# Designing a minibinder for ribonuclease P protein

A leucine on a β-strand lies amid a hydrophobic patch, bordered by loops and an arginine, on the ribonuclease P protein component of a Verrucomicrobiota bacterium. This patch is the site for a helical minibinder of 80 residues.

Target sequence: MLARQFAFSKNRRLTRPAEFEYVKKNGRVHRGRLLVISVVLLNDVGPFRAGFVTSRALGSAVVRNRVRRRLREIVRKRQREIAPATWIVTIGRASAARASYEQLEAEWLRLAKRASILATQC

Starting binder: NEEEKRRLKESIEALSRHVSKLLANVDSPEIDIPFLEELLKVVDQYERKAMALGGDPKPLKALAEIREKIKRVLKKAKAQ

The predicted pose of the binder on its target:
């Protein structure tokens, strides 16, 4: 059913500092113990785009990269359920370094539902 | 132009799925009213794009249905 949608293509990613700054300034923020998500709708036709951030307080570069990779995978698995025209930044807080994948996923789902960007029930 | 029509169709379908699921779960206390109000503006933009691309009736009808569903979700979420 969706082998083409398993990949997280470059056009689905926020990568430029200006894009992250725009979401920081204009986004609606939803905070949890492990994660923060910030969400903005754009007035343009297109799929959602996602960005991933970890602070240096989270740990070494290896640890931060692992957390970002896990967050990307969590979002990639749900990409069909995310509202279009939406830019989403997911921020791993320091506590995310010690969290299991399942804990990160559960919190991301809870925050995304609270933000109304995820249309499936939990 | 045909590419733009295809992208618009895919975006309308995604929006329809999202809004239909929000409506099915409107009992949830986790409805973000400002997000839905902005989503109505997205529907307006999609309608303008559809008209610019030739005004095909099928996407316009789908957008009208999406707008009505968003309004239903908003009405329930704003009711106390």
């Amino acid at each position: 059913m969706l082998a083409r949608q398993f990949a997280f293509s470059k056009n689905r990613r926020l990568t430029r500092p200006a894009e992250f700054e725009y979401v920081k300034k204009n986004g609606r923020v939803h905070r949890g113990r492990l994660l923060v998500i910030s969400v903005v709708l754009l007035n343009d036709v297109g799929p959602f785009r996602a960005g991933f951030v970890t602070s240096r307080a989270l740990g070494s570069a290896v640890v931060r990269n692992r957390v970002r990779r896990r967050l990307r995978e969590i979002v990639r698995k749900r990409q069909r359920e995310i509202a279009p025209a939406t830019w989403i930044v997911t921020i791993g807080r320091a506590s995310a370094a010690r969290a299991s994948y399942e804990q990160l996923e559960a919190e991301w789902l809870r925050l995304a539902k609270r933000a109304s960007i995820l249309a499936t029930q939990c | 132009n045909e590419e733009e029509k295809r992208r618009l169709k895919e975006s309308i379908e995604a929006l329809s799925r999202h809004v239909s699921k929000l409506l099915a779960n409107v009992d949830s206390p986790e409805i973000d009213i400002p997000f839905l109000e902005e989503l109505l503006k997205v529907v307006d933009q999609y309608e303008r794009k559809a008209m610019a691309l030739g005004g095909d009736p099928k996407p316009l009808k789908a957008l009208a249905e999406i707008r009505e569903k968003i309004k239903r979700v908003l009405k329930k979420a704003k009711a106390q």

All structures and binding effects described here come from computation rather than experiment. Each trial makes one or more swaps in the parent, the best binder so far, and is compared with it.

## Trial 1: P29M

What happens when methionine replaces a proline in the binder's loop?

Result: The swap is predicted to destabilize the complex. P29 has no lasting target contact, and the variant cannot be placed reliably, so contacts offer no explanation. The parent stays.

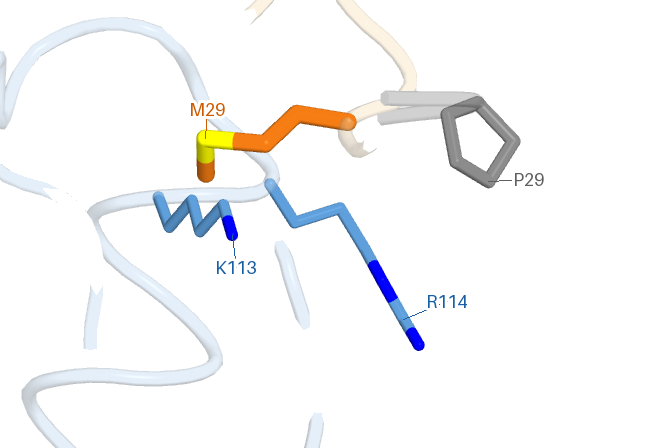
P29M overlaid on the parent's pose near target K113 and R114, with the old side chain gray, the new one orange and target residues blue. Dashes in these pictures mark polar contacts in a single prediction; the description keeps to bonds found in a majority of the models.

## Trial 2: K21G+F35Y

How does glycine in helix 1 fare alongside tyrosine in helix 2?

Result: Predicted stability hardly changes, and neither swap is kept. K21 rests against target A119 and T120, which glycine only grazes. F35 meets target V39, L41, S116 and I117, whereas tyrosine keeps L41 and S116 and adds R28. Some packing elsewhere also disappears, without an evident net cost.

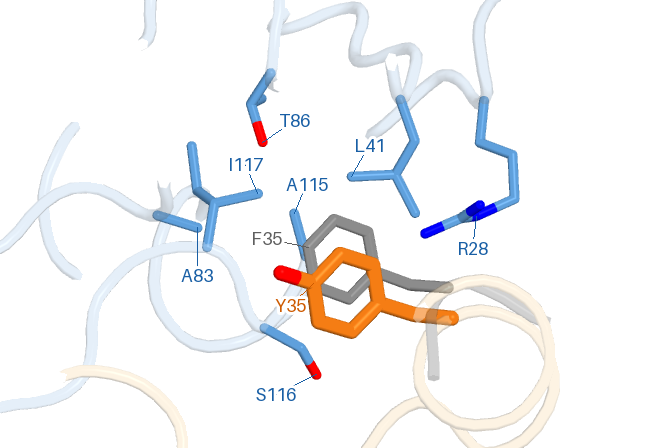
F35Y with target R28, L41, S116 and I117.

## Trial 3: F35Y

What does the tyrosine do by itself?

Result: Alone, it is predicted to destabilize the complex and is dropped. No dependable binding arrangement emerges. The added hydroxyl may suit the hydrophobic surface of target V39, L41 and I117 poorly, though why it is tolerated alongside K21G is unclear.

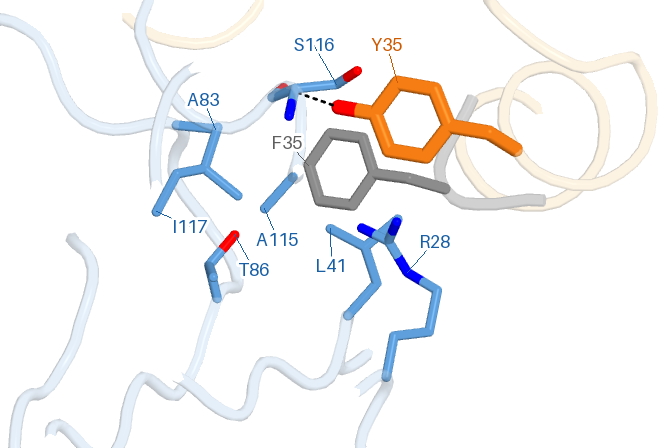
F35Y among target L41, T86, S116 and I117.

## Trial 4: L36V

Does shortening a helix 2 leucine to valine matter?

Result: L36V is predicted to stabilize the complex greatly, and it joins the parent. Leucine has no consistent target contact, and valine merely brushes target S116. So little contact does not explain the gain, which might instead reflect how the binder packs internally.

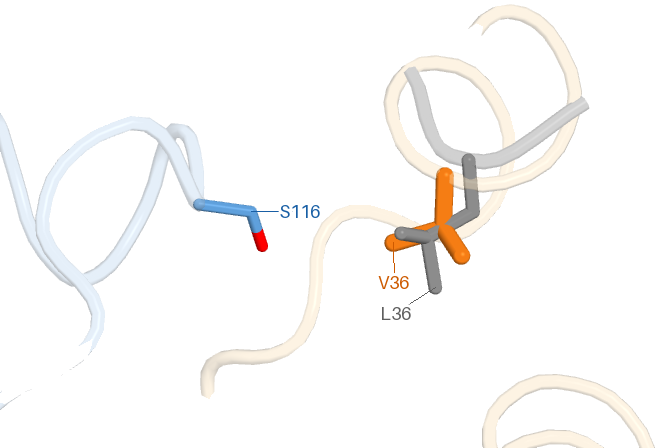
L36V beside target S116.

## Trial 5: V42F

What follows when a helix 2 valine grows into phenylalanine?

Result: Strong destabilization is predicted, so valine stays. V42 fits against target L41 and A85, while the variant finds no reliable placement. The ring is probably too bulky for that space.

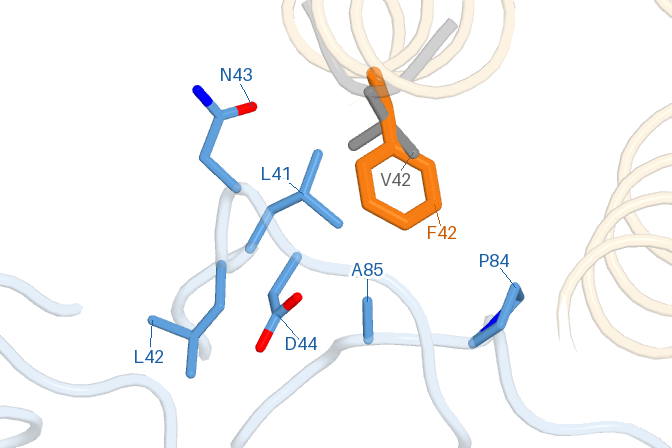
V42F near target L41, N43 and A85.

## Trial 6: E30D

How does a shorter acid in the binder's loop compare?

Result: The complex is predicted to be about as stable as before, and E30 remains. Both acids lie against target R114, suggesting that either length suits this positively charged neighbor. A new contact between binder L22 and target S116 brings no clear benefit.

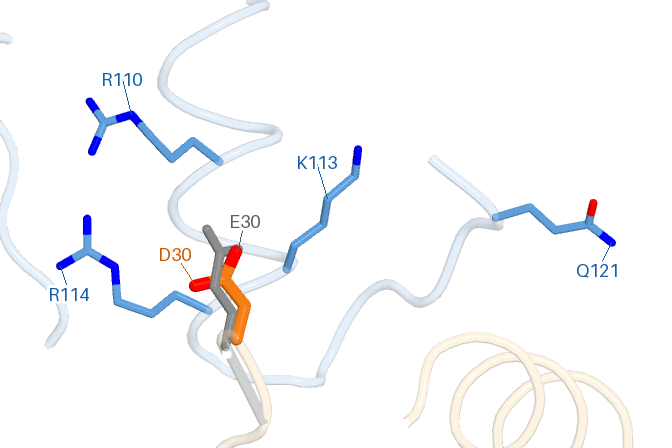
E30D with target R110, K113 and R114.

## Trial 7: L15V+F35K

What comes of pairing valine in helix 1 with lysine in helix 2?

Result: Together they are predicted to destabilize the complex severely, and both are discarded. In the parent, L15 touches target P84 and F35 covers the patch around target L41; the variant's position is uncertain. Burying a charge is a plausible cost, but the two effects cannot be separated.

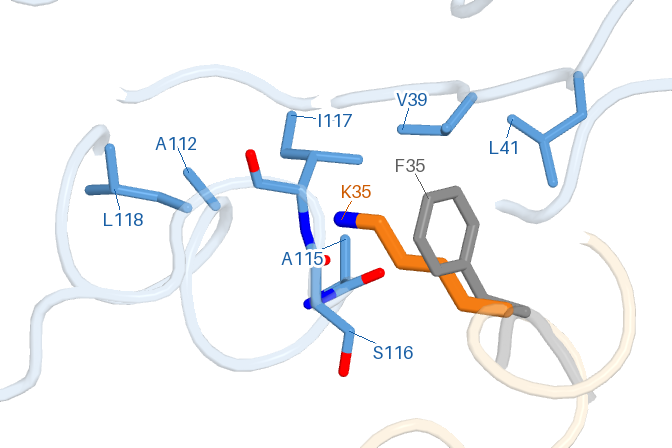
F35K overlaid on the parent's pose, with target V39, L41 and I117.

## Trial 8: Y46W

How does tryptophan compare with tyrosine late in helix 2?

Result: A large stabilization is predicted, and W46 is carried forward. It retains tyrosine's contact with target V45 and adds a hydrogen bond to the backbone of target N43. The indole, a broad ring with an NH donor, seems well matched to this loop. Binder R7 and S11 now meet target V45 in place of binder L8, and binder K49 forms a salt bridge with target D44.

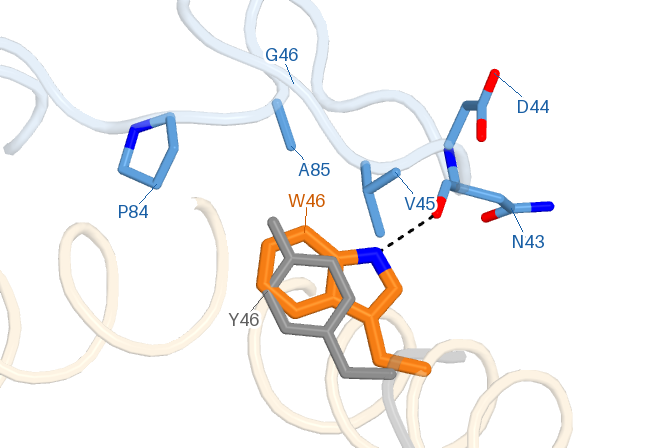
Y46W beside target N43, D44 and V45.

## Trial 9: N25T

What is the effect of threonine near the end of helix 1?

Result: The swap is predicted to be roughly neutral, so N25 stays. Asparagine's hydrogen bond to the backbone of target A119 gives way to packing against target T120, apparently an even trade.

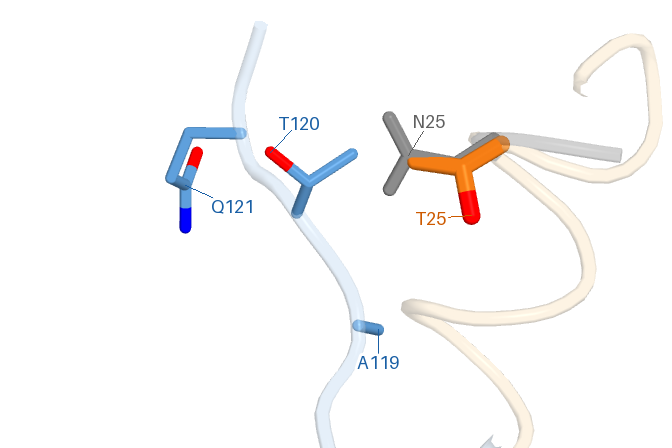
N25T with target A119, T120 and Q121.

## Trial 10: L8A

What if an early helix 1 leucine is trimmed to alanine?

Result: Trimming is predicted to destabilize the complex sharply, and L8 is retained. Leucine only skims target V45, and alanine actually sits more firmly against it. Binder S11 and W46 also gain contacts, but binder R7 loses both its packing and its backbone hydrogen bond with target V45. Leucine may help position the helix, although the contacts do not account for so large an effect.

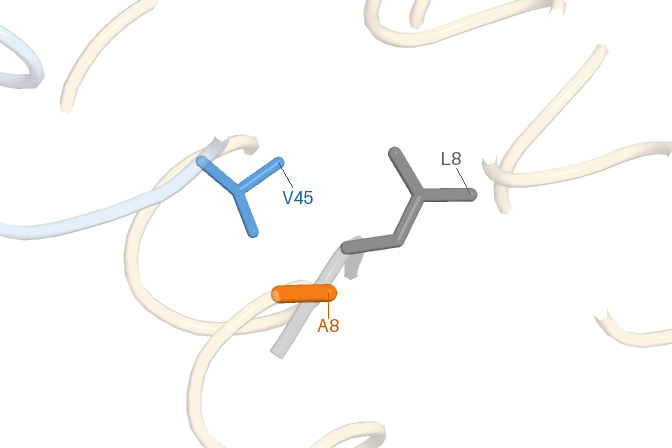
L8A next to target V45.

## Trial 11: H18Q

How does glutamine fare in place of the helix 1 histidine?

Result: It is predicted to destabilize the complex greatly and is set aside. H18 nestles among target A83, I117 and L118 and hydrogen bonds to the backbone of target S116. The variant yields no trustworthy arrangement. Glutamine can also form hydrogen bonds, so the flat ring's shape probably matters.

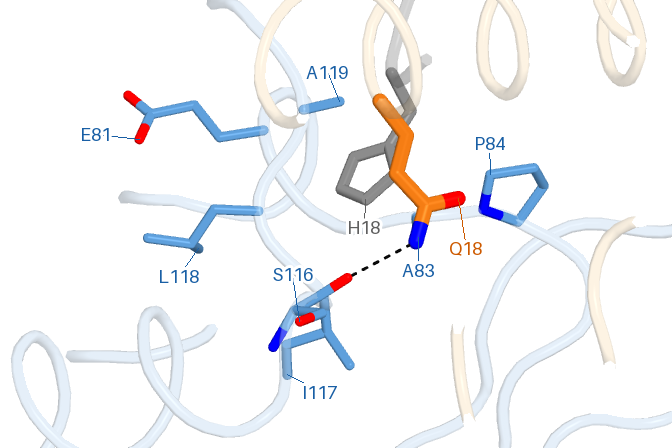
H18Q among target A83, S116, I117 and L118.

## Trial 12: S11I

What happens when a helix 1 serine becomes isoleucine?

Result: The prediction is a much less stable complex, leaving the parent unchanged. S11 touches target V45 and hydrogen bonds to the backbone of target G46. With isoleucine the binder cannot be positioned with confidence, perhaps because the branched side chain crowds that loop.

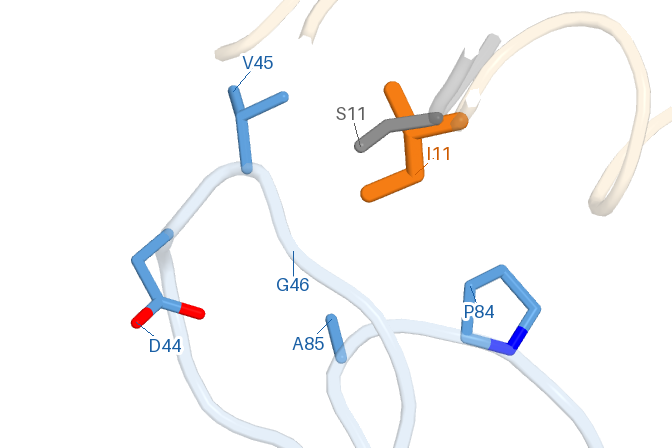
S11I near target V45, G46 and P84.

## Trial 13: L22M

Does methionine behave differently from leucine at this helix 1 position?

Result: Little changes in predicted stability, and L22 stays. Leucine leans on target A119, while the more flexible methionine only lightly touches target S116 and A119. Binder K49 picks up a contact with target V45, possibly offsetting the looser fit.

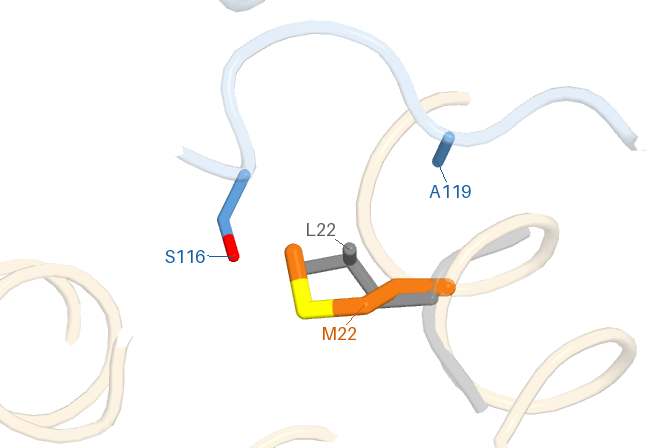
L22M beside target S116 and A119.

## Trial 14: P29M+E38G

What does the loop methionine do when combined with glycine in helix 2?

Result: The pair is predicted to stabilize the complex, and both swaps enter the parent. Unlike proline, M29 settles against target K113 and A119. Position 38 only grazes target L41, before and after. Binder N25 and S28 gain hydrogen bonds to target Q121, and binder W46 reaches target P84. Meanwhile, binder R7 and S11 stop packing against target V45, and binder K49 loses its salt bridge.

Removing proline may let the loop adjust. However, P29M alone is unfavorable in the starting binder and E38G is never tried alone, so neither can take the credit.

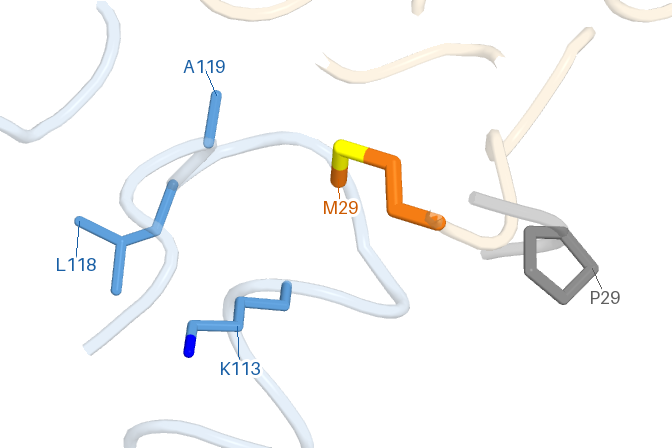
P29M with target K113, L118 and A119.

## Trial 15: F35A

What follows when the helix 2 phenylalanine is reduced to alanine?

Result: This is predicted to destabilize the complex heavily, so F35 remains. Its ring spans target V39, L41, T86, S116 and I117, whereas alanine scarcely reaches target L41 and A115. The hydrogen bonds to target Q121 vanish too, as does binder V42's contact with target L41. The ring likely both fills the patch and seats the surrounding interface.

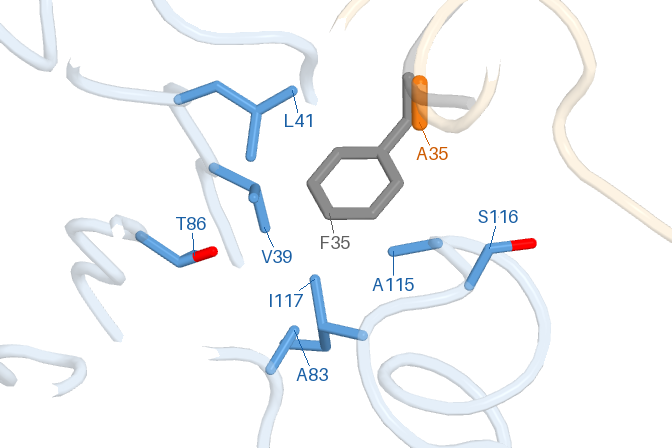
F35A among target V39, L41, T86 and I117.

## Trial 16: K21R

How does exchanging one positive side chain for another in helix 1 turn out?

Result: No appreciable shift in stability is predicted, and K21 is kept. Both residues make glancing contact with target E81, A119 and T120, and arginine also brushes target R80. The salt bridge from binder K49 to target D44 returns without a clear gain. Position 21 appears peripheral.

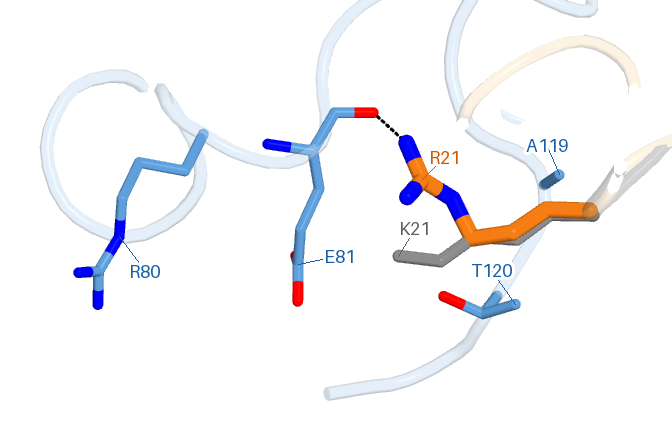
K21R near target R80, E81, A119 and T120.

## Trial 17: P34Y+F35S

What if neighboring helix 2 positions become tyrosine and serine?

Result: A steep loss of stability is predicted, and neither swap survives. Y34 lies against target R28 just as proline does, but S35 makes only faint contact with target L41, A115 and S116. Binder M29 loses target K113, and binder D32 loses target A115 and its hydrogen bond to target H30. Given F35A, the missing ring is the likely cause, though P34Y may contribute.

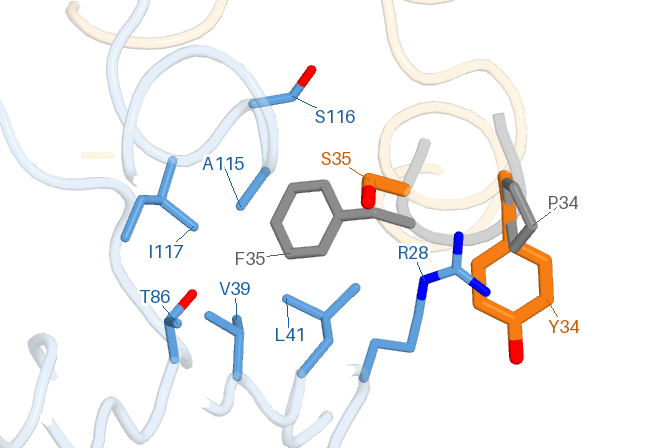
P34Y+F35S with target R28, V39, L41 and I117.

## Trial 18: S11A

How does alanine compare with serine at position 11 in helix 1?

Result: Predicted stability stays about level, and the parent stands. Alanine sits lightly by target V45, G46 and P84. Serine's hydrogen bond to the backbone of target G46 is gone, as is binder R7's to target V45. Taken with S11I, this suggests that small size matters more here than the hydroxyl.

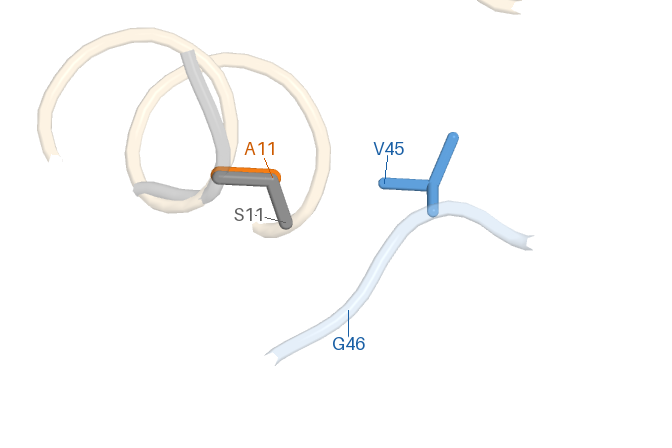
S11A beside target V45 and G46.

## The resulting binder

The best design carries P29M+L36V+E38G+Y46W. It is predicted to form a far more stable complex than the starting binder, and its interface is modelled with confidence.

Final binder: NEEEKRRLKESIEALSRHVSKLLANVDSMEIDIPFVEGLLKVVDQWERKAMALGGDPKPLKALAEIREKIKRVLKKAKAQ

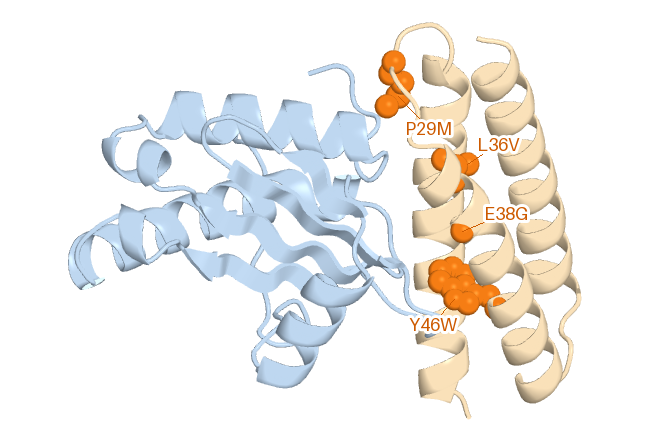
The whole final complex, with the target pale blue, the binder pale orange and side chains that differ from the start as orange spheres.

## What this target wants

The predictions favor phenylalanine at binder position 35, covering target V39, L41 and I117, and histidine at 18, combining ring packing with a hydrogen bond to the backbone of target S116. At 46 they favor tryptophan, which both packs against and hydrogen bonds to the target's N43–V45 loop. Binder D32 supplies polar contacts with target R28 and H30, though no swap tests it.

Valine at binder position 36 and leucine at 8 are preferred despite little direct contact, while M29 and G38 are supported only as a pair. Positions 21, 22, 25 and 30 tolerate the conservative swaps tried.

The predictions argue against small or charged side chains at binder position 35, and even tyrosine offers no advantage there. They also disfavor glutamine at 18, alanine at 8, and added bulk at 11 or 42, where a small residue and a compact valine, respectively, appear to fit best.